The target is the Streptococcus UPF0298 protein FYJ82_02950. The site spans several strands and the helices and loops around them, and the binder is an antibody Fv made of VH and VL chains.

Target sequence: MFEKTERQGIIVYLYYNRDARKLAKYGDVLYHSRKMHYQILYVNKADAPAIADEIARLKFVKSVSLSQLDNINQNFVGNLENF

Starting design: VH: QVQLVQSGAEVKKPGASVKVSCKAFGYTFTDSNLHWVRQAPGQGLEWVGWINPDRGDTNYAQKFQGRVTMTRDTSISTAYMELSRLRSDDTAVYYCARAAGSLSSGDIWGQGTMVTVSS VL: DIQMTQSPSSVSASVGDRVTIACRASESGVITYNWYQQRPGKAPQLLIYAISYLQSGVPSRFSGSGSGTDFTLTINSLQPEDFATYYCQQLFGLIYTFGGGTKLEIK

Folding the sequences together gives this model.
């Protein structure tokens, strides 16, 4: 009897949209802004720092940050699109 | 051991420019972003910007846009921050700091470089 | 652009006390936070990253929490070495912003 653990959003800023597909192995894809060149992944919170560090070493990744799921809303997505 | 070593103190007049260096030791320089943070005497910390040493791209705080340039020389594992058109309120200690992966602006900090701007 | 306030600007406490320091964002849904300690005359040191993750080597009496717009650093059982200035740091997109700082002083 296992239930889902606490989850964490990972925001991945990309140099090129075409590389977004290479991130699917790291977690569930929540959103991909093709205009603003970022993808949001959803992972187990305990795993998030290690996954983020691994993703950050990828040559096609510009930057990575972590956010709580409640910080991934319409205002949050809209603000990211202004980059 | 991992460390960042900065250039020495500078005294400048208003209107001049300053270039501070930050040399990395004990890790692969191109694996982590490098941040610049300043602190005016008796004041709080202020983020200036970061550079990706591998690609050379940067992001600056809005306040410094147009006055700051961050560069690096990967052959000597050294980053630079140049601030132009100096004013007296640019007087501060300037730190470089290595990101802890992509998640923070500093798990390892340089010793700081005092820049004094006085007429 | 997202604004941030850190409070209080100073706090006076005794060894053994529990201390809480807060940062508040002007908008929800965007923000992660780091926390730094700075002892007088020293460079800052990272304590907490991404709201609640403890940096390696940091004592477990330090903890971070928060959601929405309200984020806190808690020090349980204050020690003599904890008297320092504490800064939150907000990450929004590719941009970082420090809070104004909280000076923790011995009572």
């Amino acid at each position: 009897m296992f239930e889902k653990t606490e989850r964490q959003g990972i925001i991945v800023y990309l140099y090129y949209n075409r590389d977004a597909r290479k991130l699917a192995k790291y977690g569930d894809v929540l959103y991909h802004s093709r205009k603003m060149h970022y993808q949001i992944l959803y992972v187990n919170k305990a795993d998030a720092p290690a996954i983020a560090d691994e993703i950050a070493r990828l040559k096609f990744v510009k930057s990575v940050s972590l956010s709580q799921l409640d910080n991934i809303n319409q205002n949050f997505v809209g603000n990211l699109e202004n980059f | 051991q991992v460390q960042l070593v900065q250039s020495g103190a500078e005294v400048k007049k208003p209107g001049a420019s300053v270039k501070v260096s930050c040399k990395a030791f004990g890790y692969t320089f191109t694996d982590s972003n490098l941040h610049w943070v300043r602190q005016a005497p008796g004041q709080g910390l202020e983020w200036v910007g970061w550079i990706n040493p591998d690609r050379g791209d940067t992001n600056y705080a809005q306040k410094f846009q147009g006055r700051v340039t961050m560069t690096r020389d990967t052959s000597i594992s050294t980053a630079y921050m140049e601030l132009s058109r100096l004013r007296s309120d640019d007087t501060a200690v300037y730190y470089c700091a290595r990101a802890a992966g992509s998640l923070s602006s500093g798990d390892i900090w340089g010793q700081g470089t005092m820049v004094t701007v006085s007429s | 652009d997202i604004q941030m306030t850190q409070s209080p600007s100073s706090v006076s406490a005794s060894v053994g006390d529990r201390v809480t320091i807060a940062c508040r964002a002007s908008e929800s849904g965007v923000i992660t936070y780091n926390w730094y300690q700075q002892r007088p005359g020293k460079a800052p040191q990272l304590l907490i990253y991404a709201i609640s993750y403890l940096q390696s080597g940091v004592p477990s009496r330090f903890s971070g929490s928060g959601s929405g717009t309200d984020f806190t650093l808690t020090i349980n059982s204050l020690q003599p070495e904890d008297f320092a200035t504490y800064y939150c740091q907000q990450l929004f997109g590719l941009i970082y912003t420090f809070g104004g700082g909280t000076k923790l002083e011995i009572k």

All structures and outcomes here are computed rather than measured, with each change in binding reflecting how a structure prediction rates that mutant's interface. Residues are numbered sequentially along each chain, not by an antibody scheme. Each mutant is made from, and compared with, the incumbent, the best design so far.

## Mutant 1

VH Arg55 lies against target Tyr15 and hydrogen-bonds to it, while VL Phe92 rests on target Phe83. Is VH Arg55→Asp/VL Phe92→Leu better, worse or the same as the starting design for binding?

It is predicted to be worse. No reliable bound arrangement emerges, so the new contacts are unknown. Both replacements are smaller and may cover the target's aromatic rings less well.

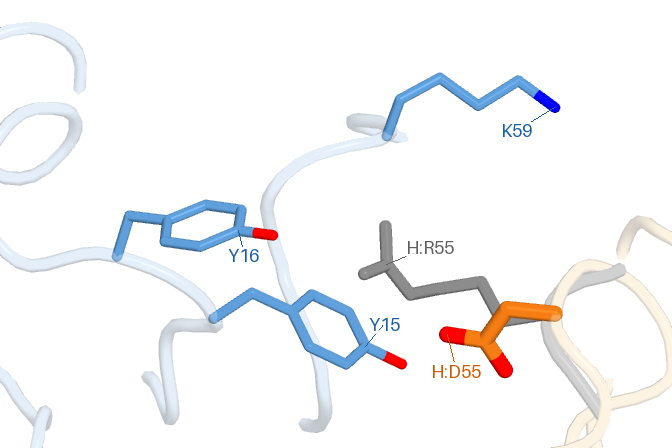
VH Arg55→Asp, overlaid on the earlier pose near target Tyr15, Tyr16 and Lys59, with the old side chain gray, the new one orange and target residues blue. Throughout, dashed lines are the polar contacts of just the one model drawn; a bond that most other predictions lack is treated as absent in the text.

## Mutant 2

VH Leu103 nestles among target Pro49, Ala52, Ser65 and Leu66, and VL Phe92 meets target Phe83. How does VH Leu103→Phe/VL Phe92→Arg alter recognition?

Predicted recognition worsens, and the antibody's placement becomes uncertain. Phenylalanine may crowd the leucine's niche, or arginine may be a poor partner for the target's ring.

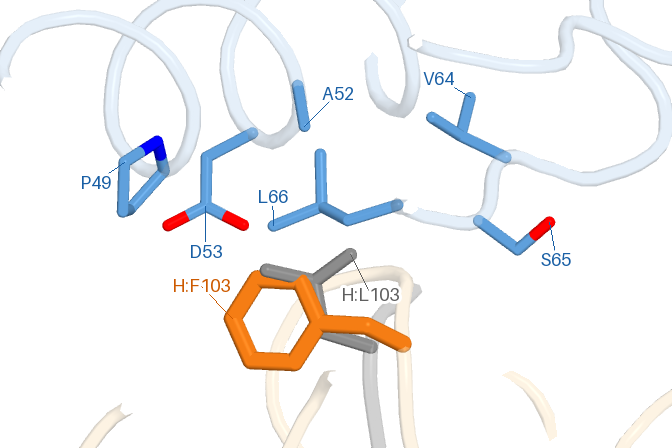
VH Leu103→Phe among target Pro49, Ala52, Ser65 and Leu66.

## Mutant 3

VL Val30 only grazes target Ser67 and Phe76, whereas VL Phe92 sits against target Phe83. Would VL Val30→Gly/Phe92→Leu hurt binding?

Yes, it is predicted to hurt. There is no dependable complex to inspect, but both substitutions remove nonpolar surface, and glycine may also loosen its loop.

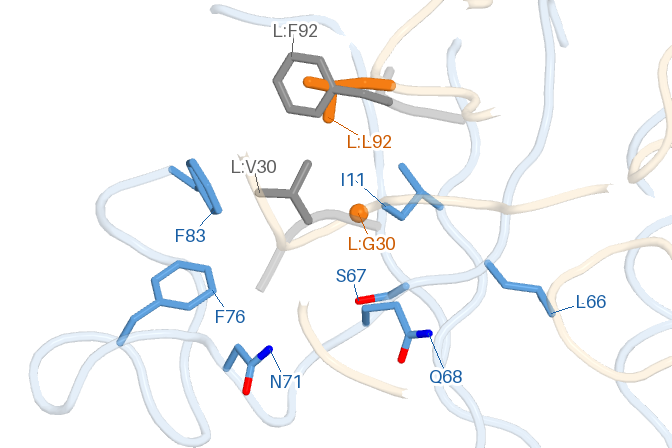
VL Val30→Gly/Phe92→Leu with target Ser67, Phe76 and Phe83.

## Mutant 4

VH Arg55 and Asp57 each press against target Tyr15 and hydrogen-bond to it. Is VH Arg55→Tyr/Asp57→Lys better than the incumbent, worse or the same?

The computed result is worse, with no convincing docking. Replacing both residues, and reversing the charge at VH 57, plausibly disrupts the polar network around that tyrosine.

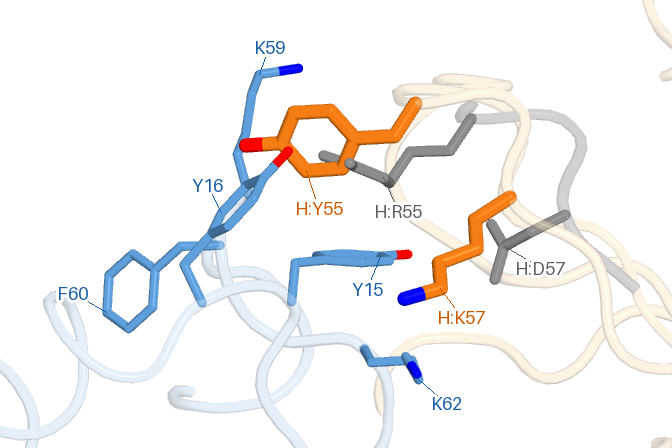
VH Arg55→Tyr/Asp57→Lys near target Tyr15, Lys59 and Lys62.

## Mutant 5

VL Ile31 brushes target Ser67 and Asn71, and VL Ser52 just reaches target Lys45. What does VL Ile31→Met/Ser52→Arg do to recognition?

Recognition is expected to worsen, and the binding geometry is unresolved. Such faint original contacts explain little, though arginine near target Lys45 could bring charge repulsion.

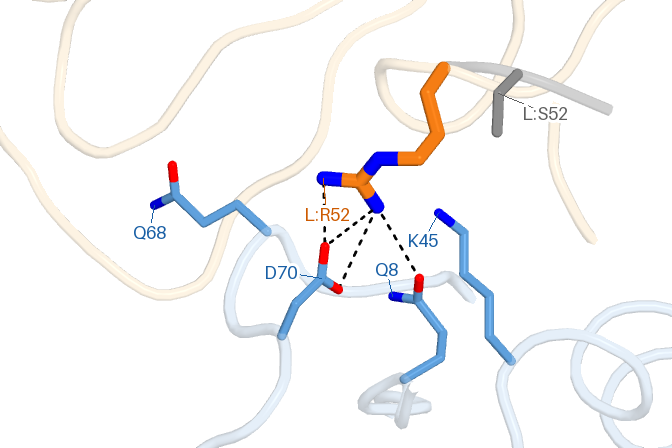
VL Ser52→Arg beside target Gln8, Lys45, Gln68 and Asp70.

## Mutant 6

VH Asp57 hydrogen-bonds to target Tyr15, while VL Gly29 scarcely meets target Asn71. Would VH Asp57→Leu/VL Gly29→Arg weaken the antibody's hold?

Yes, the modelled hold suffers, and no trustworthy pose remains. Leucine cannot make aspartate's side-chain hydrogen bond, a possible cause, although the bulky arginine may contribute.

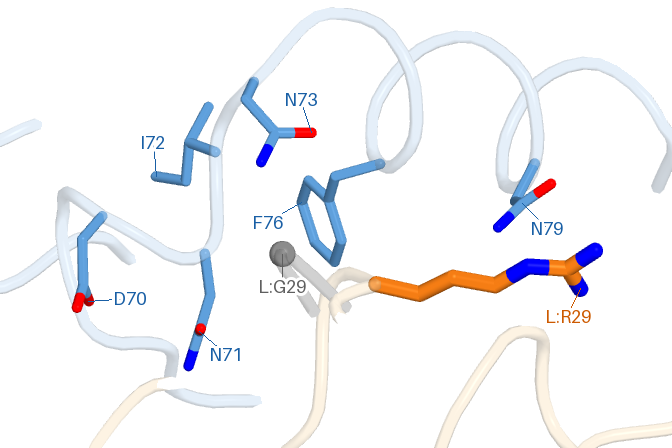
VL Gly29→Arg, overlaid on the earlier pose near target Asp70, Asn71 and Ile72.

## Mutant 7

VL Leu94 lies against target Tyr13 and Lys62, and VH Asp57 engages target Tyr15. Does VH Asp57→Val/VL Leu94→Phe bind better, worse or the same?

Worse, by prediction, and its contacts cannot be assigned. Mutants with lysine, leucine and valine at VH 57 all lose, suggesting that aspartate matters, though each carries another substitution. The starting design remains the incumbent.

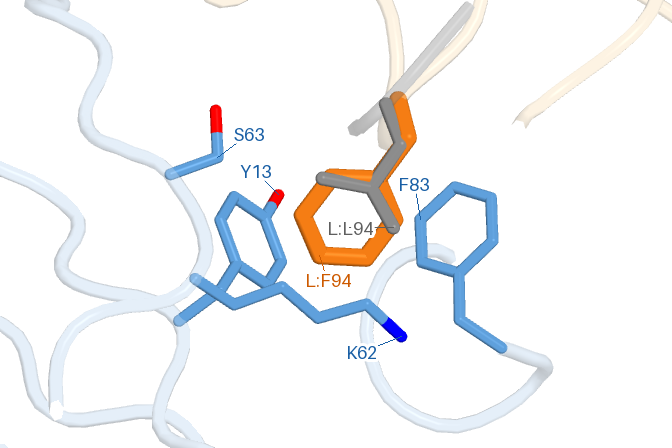
VL Leu94→Phe, overlaid on the earlier pose beside target Tyr13, Lys62 and Phe83.

## Mutant 8

VL Val30 skims target Ser67 and Phe76, and VL Gly93 has only glancing contact with target Tyr13 and Phe83. How does VL Val30→Leu/Gly93→Leu alter recognition?

Predicted recognition improves, and both substitutions are carried forward. VL Leu30 settles against target Ile11, Tyr38 and Ile72, while VL Leu93 reaches target Met36. Elsewhere, VH Asn33 gains a hydrogen bond to the backbone of target Lys62, and VH Ser102 leaves target Val64. The larger side chains probably bury hydrophobic surface that their predecessors could not reach, though neither can be credited alone.

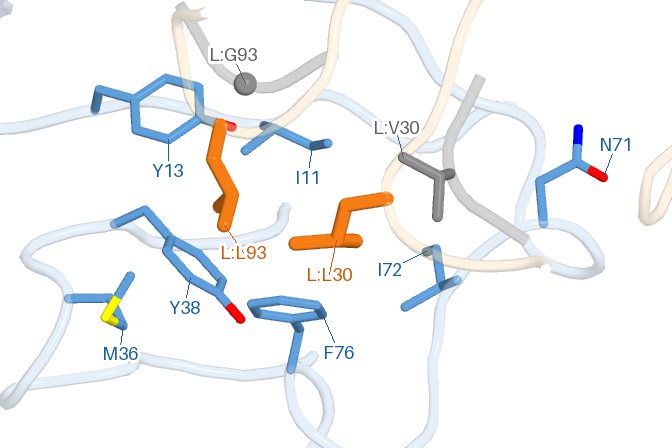
VL Val30→Leu/Gly93→Leu with target Ile11, Met36, Tyr38 and Ile72.

## Mutant 9

VH Asp31 lightly touches target Ala56 and Arg57, and VH Asn52 hydrogen-bonds to target Tyr15. Would VH Asp31→Trp/Asn52→Asp hurt binding?

Yes, binding is expected to suffer. VH Trp31 leans on target Arg57, VH Asp52 keeps the tyrosine hydrogen bond, and VL Leu30 adds target Ile40. However, VH Asp54 no longer rests against target Lys59. That loss may outweigh the gains, but the contacts give no clear explanation.

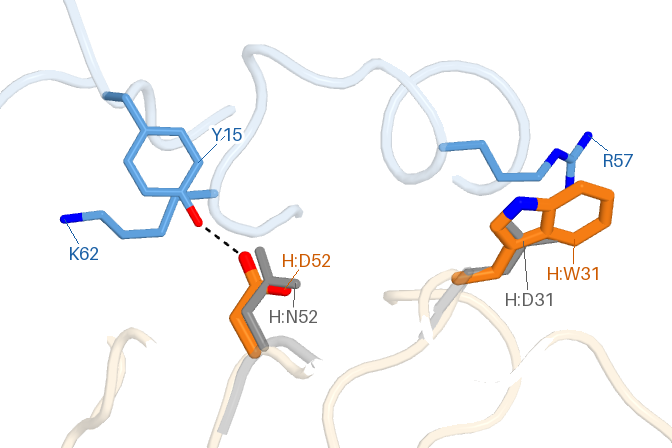
VH Asp31→Trp/Asn52→Asp with target Tyr15, Arg57 and Lys62.

## Mutant 10

VH Asn52 hydrogen-bonds to target Tyr15, and VL Leu93 covers target Met36. Is VH Asn52→Asp/VL Leu93→Arg better, worse or level with the incumbent?

It is predicted to be far worse, with no credible bound structure. Placing arginine's charge against a nonpolar patch is a likely cost, although its effect is not separated from the aspartate's.

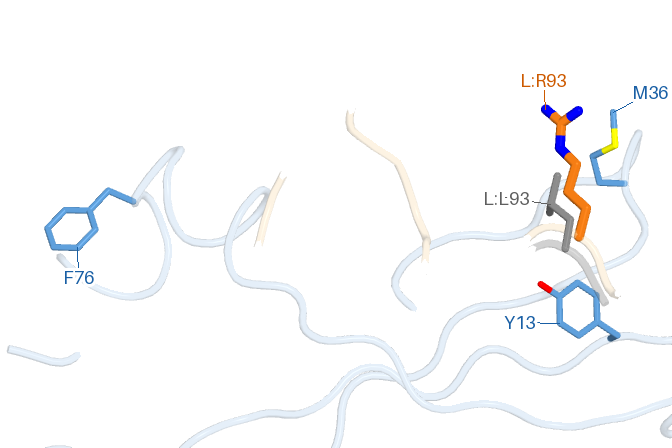
VL Leu93→Arg near target Tyr13, Met36 and Phe76.

## Mutant 11

In the incumbent, VH Leu103 now lacks any consistent target contact, and VL Gly29 shares a backbone-to-backbone hydrogen bond with target Asn71. How does VH Leu103→Thr/VL Gly29→Glu affect recognition?

Modelled recognition improves, making this the incumbent. VL Glu29 lies against target Leu69, while VH Thr103 has no regular partner. The antibody shifts: the backbone of VH Gly101 hydrogen-bonds to target Asp53, and those of VL Ser28 and Ile31 to target Gln68. VL Tyr53 loses its bond to the backbone of target Lys45. The gain may owe more to this repositioning than to either side chain's own contacts.

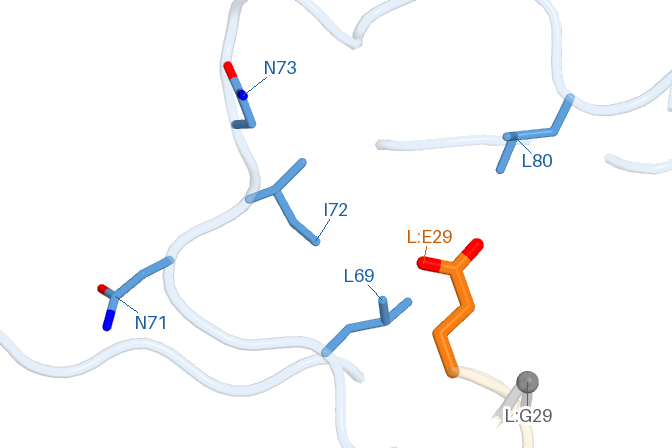
VL Gly29→Glu beside target Leu69, Asn71 and Ile72.

## Mutant 12

VH Trp50 rests on target Lys62, and VL Tyr96 grazes target Ser63. Would VH Trp50→Asp/VL Tyr96→Ile hurt how the antibody sticks?

No, the prediction shows no real effect, so the incumbent stays. Neither new residue holds a lasting contact. VL Ser52 and Tyr53 gain hydrogen bonds to target Lys45, while VL Ser28, Ile31 and Phe71 lose contacts with target Gln68. These changes may roughly cancel.

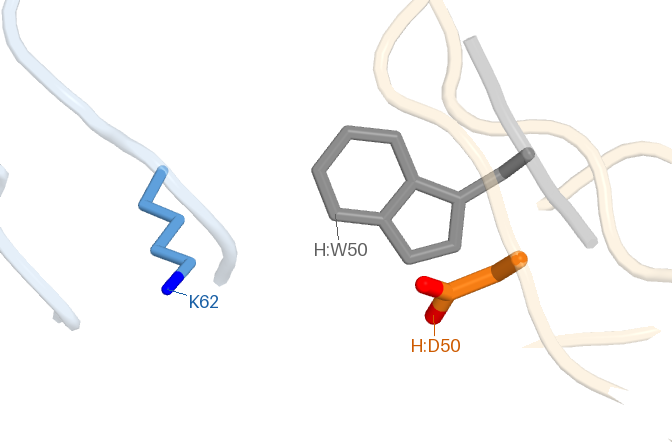
VH Trp50→Asp next to target Lys62.

## Mutant 13

VH Asp54 forms a salt bridge with target Lys59, and the backbone of VH Gly101 hydrogen-bonds to target Asp53. Is VH Asp54→Arg/Gly101→Lys better, worse or the same for binding?

It is predicted to be better, and both substitutions are kept. VH Lys101 hydrogen-bonds to the backbones of target Ala56, Leu58 and Val61, lies along Ala56, Val61 and Lys62, and pairs backbone to backbone with target Val64. VH Arg54 meets target Tyr15 and bonds to the backbone of target Lys59. Among other rearrangements, VH Asp57 trades its hydrogen bond with target Tyr15 for a salt bridge with target Lys62, whose backbone bond to VH Asn33 is lost.

Lysine's ammonium group suits a cluster of backbone carbonyls, which may explain the gain, though the arginine could share the credit.

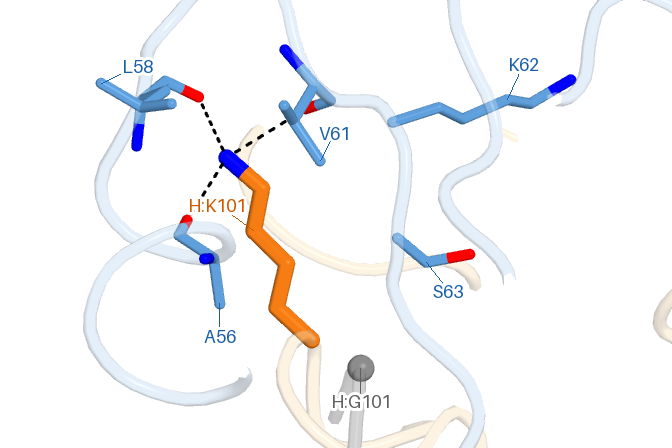
VH Gly101→Lys among target Ala56, Leu58, Val61 and Lys62, with the old binder overlaid on the new pose.

## Mutant 14

VH Asn52 hydrogen-bonds to target Tyr15. VL Thr32 touches target Leu66 and Ser67 and bonds to the former's backbone. How does VH Asn52→Asp/VL Thr32→Ser change recognition?

Computed recognition improves, and the pair is carried forward. VH Asp52 keeps the hydrogen bond, sits against target Tyr15 and adds a salt bridge to target Lys62. VL Ser32 retains the backbone bond. VL Tyr53 and Leu94 gain contact with target Lys45 and Lys62 respectively, while VH Arg55 loses a bond to the backbone of target Tyr15.

The same aspartate appears in losing mutants 9 and 10. Perhaps only the altered interface allows its salt bridge, or perhaps the accompanying substitutions decide the outcomes.

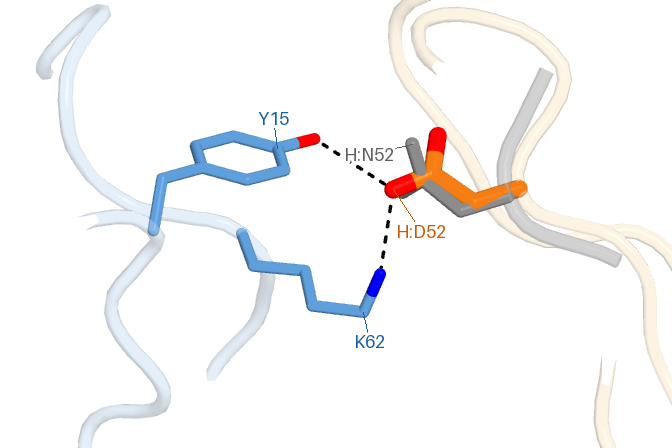
VH Asn52→Asp with target Tyr15 and Lys62.

## Mutant 15

VL Glu29 by now has no stable partner, while VL Leu30 contacts target Tyr38, Ile40 and Ile72. Would VL Glu29→Ala/Leu30→His hurt binding?

No, little change is expected, and the incumbent stands. VL Ala29 brushes target Phe76. VL His30 rests on target Leu69 and Phe76, its backbone bonding to target Ser67, and VL Phe92 picks up target Leu80. One set of contacts apparently compensates for another.

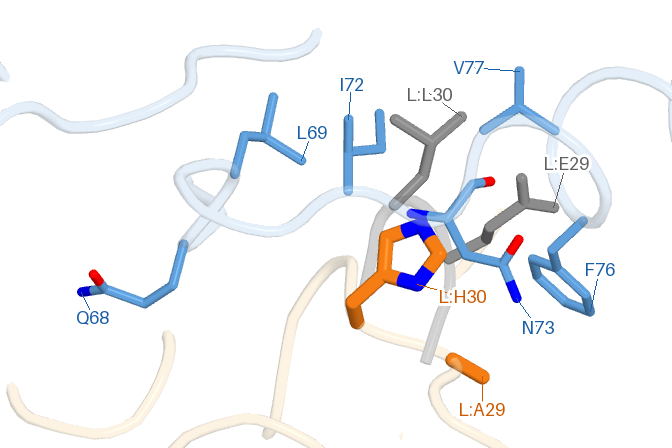
VL Glu29→Ala/Leu30→His near target Leu69, Ile72 and Phe76, with the old binder overlaid on the new pose.

## What the target wants

The best design is mutant 14, predicted to bind far better than the start, with a confidently modelled interface. It carries VH Asn52→Asp/Asp54→Arg/Gly101→Lys/Leu103→Thr and VL Gly29→Glu/Val30→Leu/Thr32→Ser/Gly93→Leu.

Final design: VH: QVQLVQSGAEVKKPGASVKVSCKAFGYTFTDSNLHWVRQAPGQGLEWVGWIDPRRGDTNYAQKFQGRVTMTRDTSISTAYMELSRLRSDDTAVYYCARAAKSTSSGDIWGQGTMVTVSS VL: DIQMTQSPSSVSASVGDRVTIACRASESELISYNWYQQRPGKAPQLLIYAISYLQSGVPSRFSGSGSGTDFTLTINSLQPEDFATYYCQQLFLLIYTFGGGTKLEIK

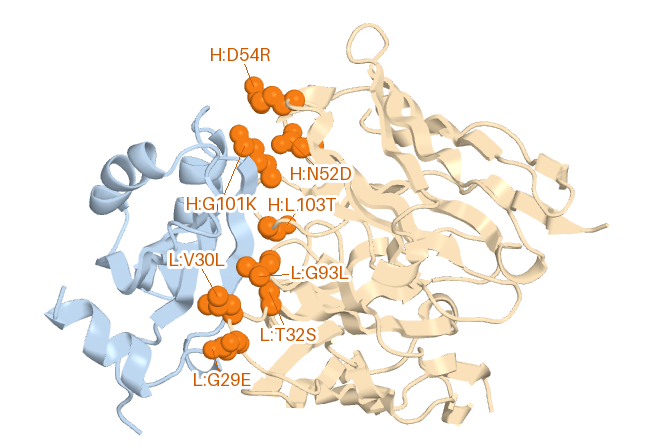
The final complex, with the target pale blue, the binder pale orange and side chains that differ from the start as orange spheres.

Because substitutions come in pairs, individual preferences are inferences. In VH, the predictions favor lysine at 101 to reach the target's backbone carbonyls, with small polar residues at 102 to 104 hydrogen-bonding to target Asp53, Ser63 and the Val64 backbone. They also favor aspartates at VH 52 and 57 facing target Lys62, and arginines at VH 54 and 55 against target Tyr15.

In VL, they favor leucines at 30, 93 and 94 over target Tyr13, Tyr38, Ile40 and Ile72, although histidine appears tolerated at 30. A small hydroxyl residue at VL 32 bonds to the backbone of target Leu66, while VL Tyr49, Ala50 and Tyr53 surround that leucine.

The predictions argue against nonpolar or positive residues at VH 57, glycine at VL 30, arginine at VL 93, and exchanging VL Phe92 for leucine or arginine.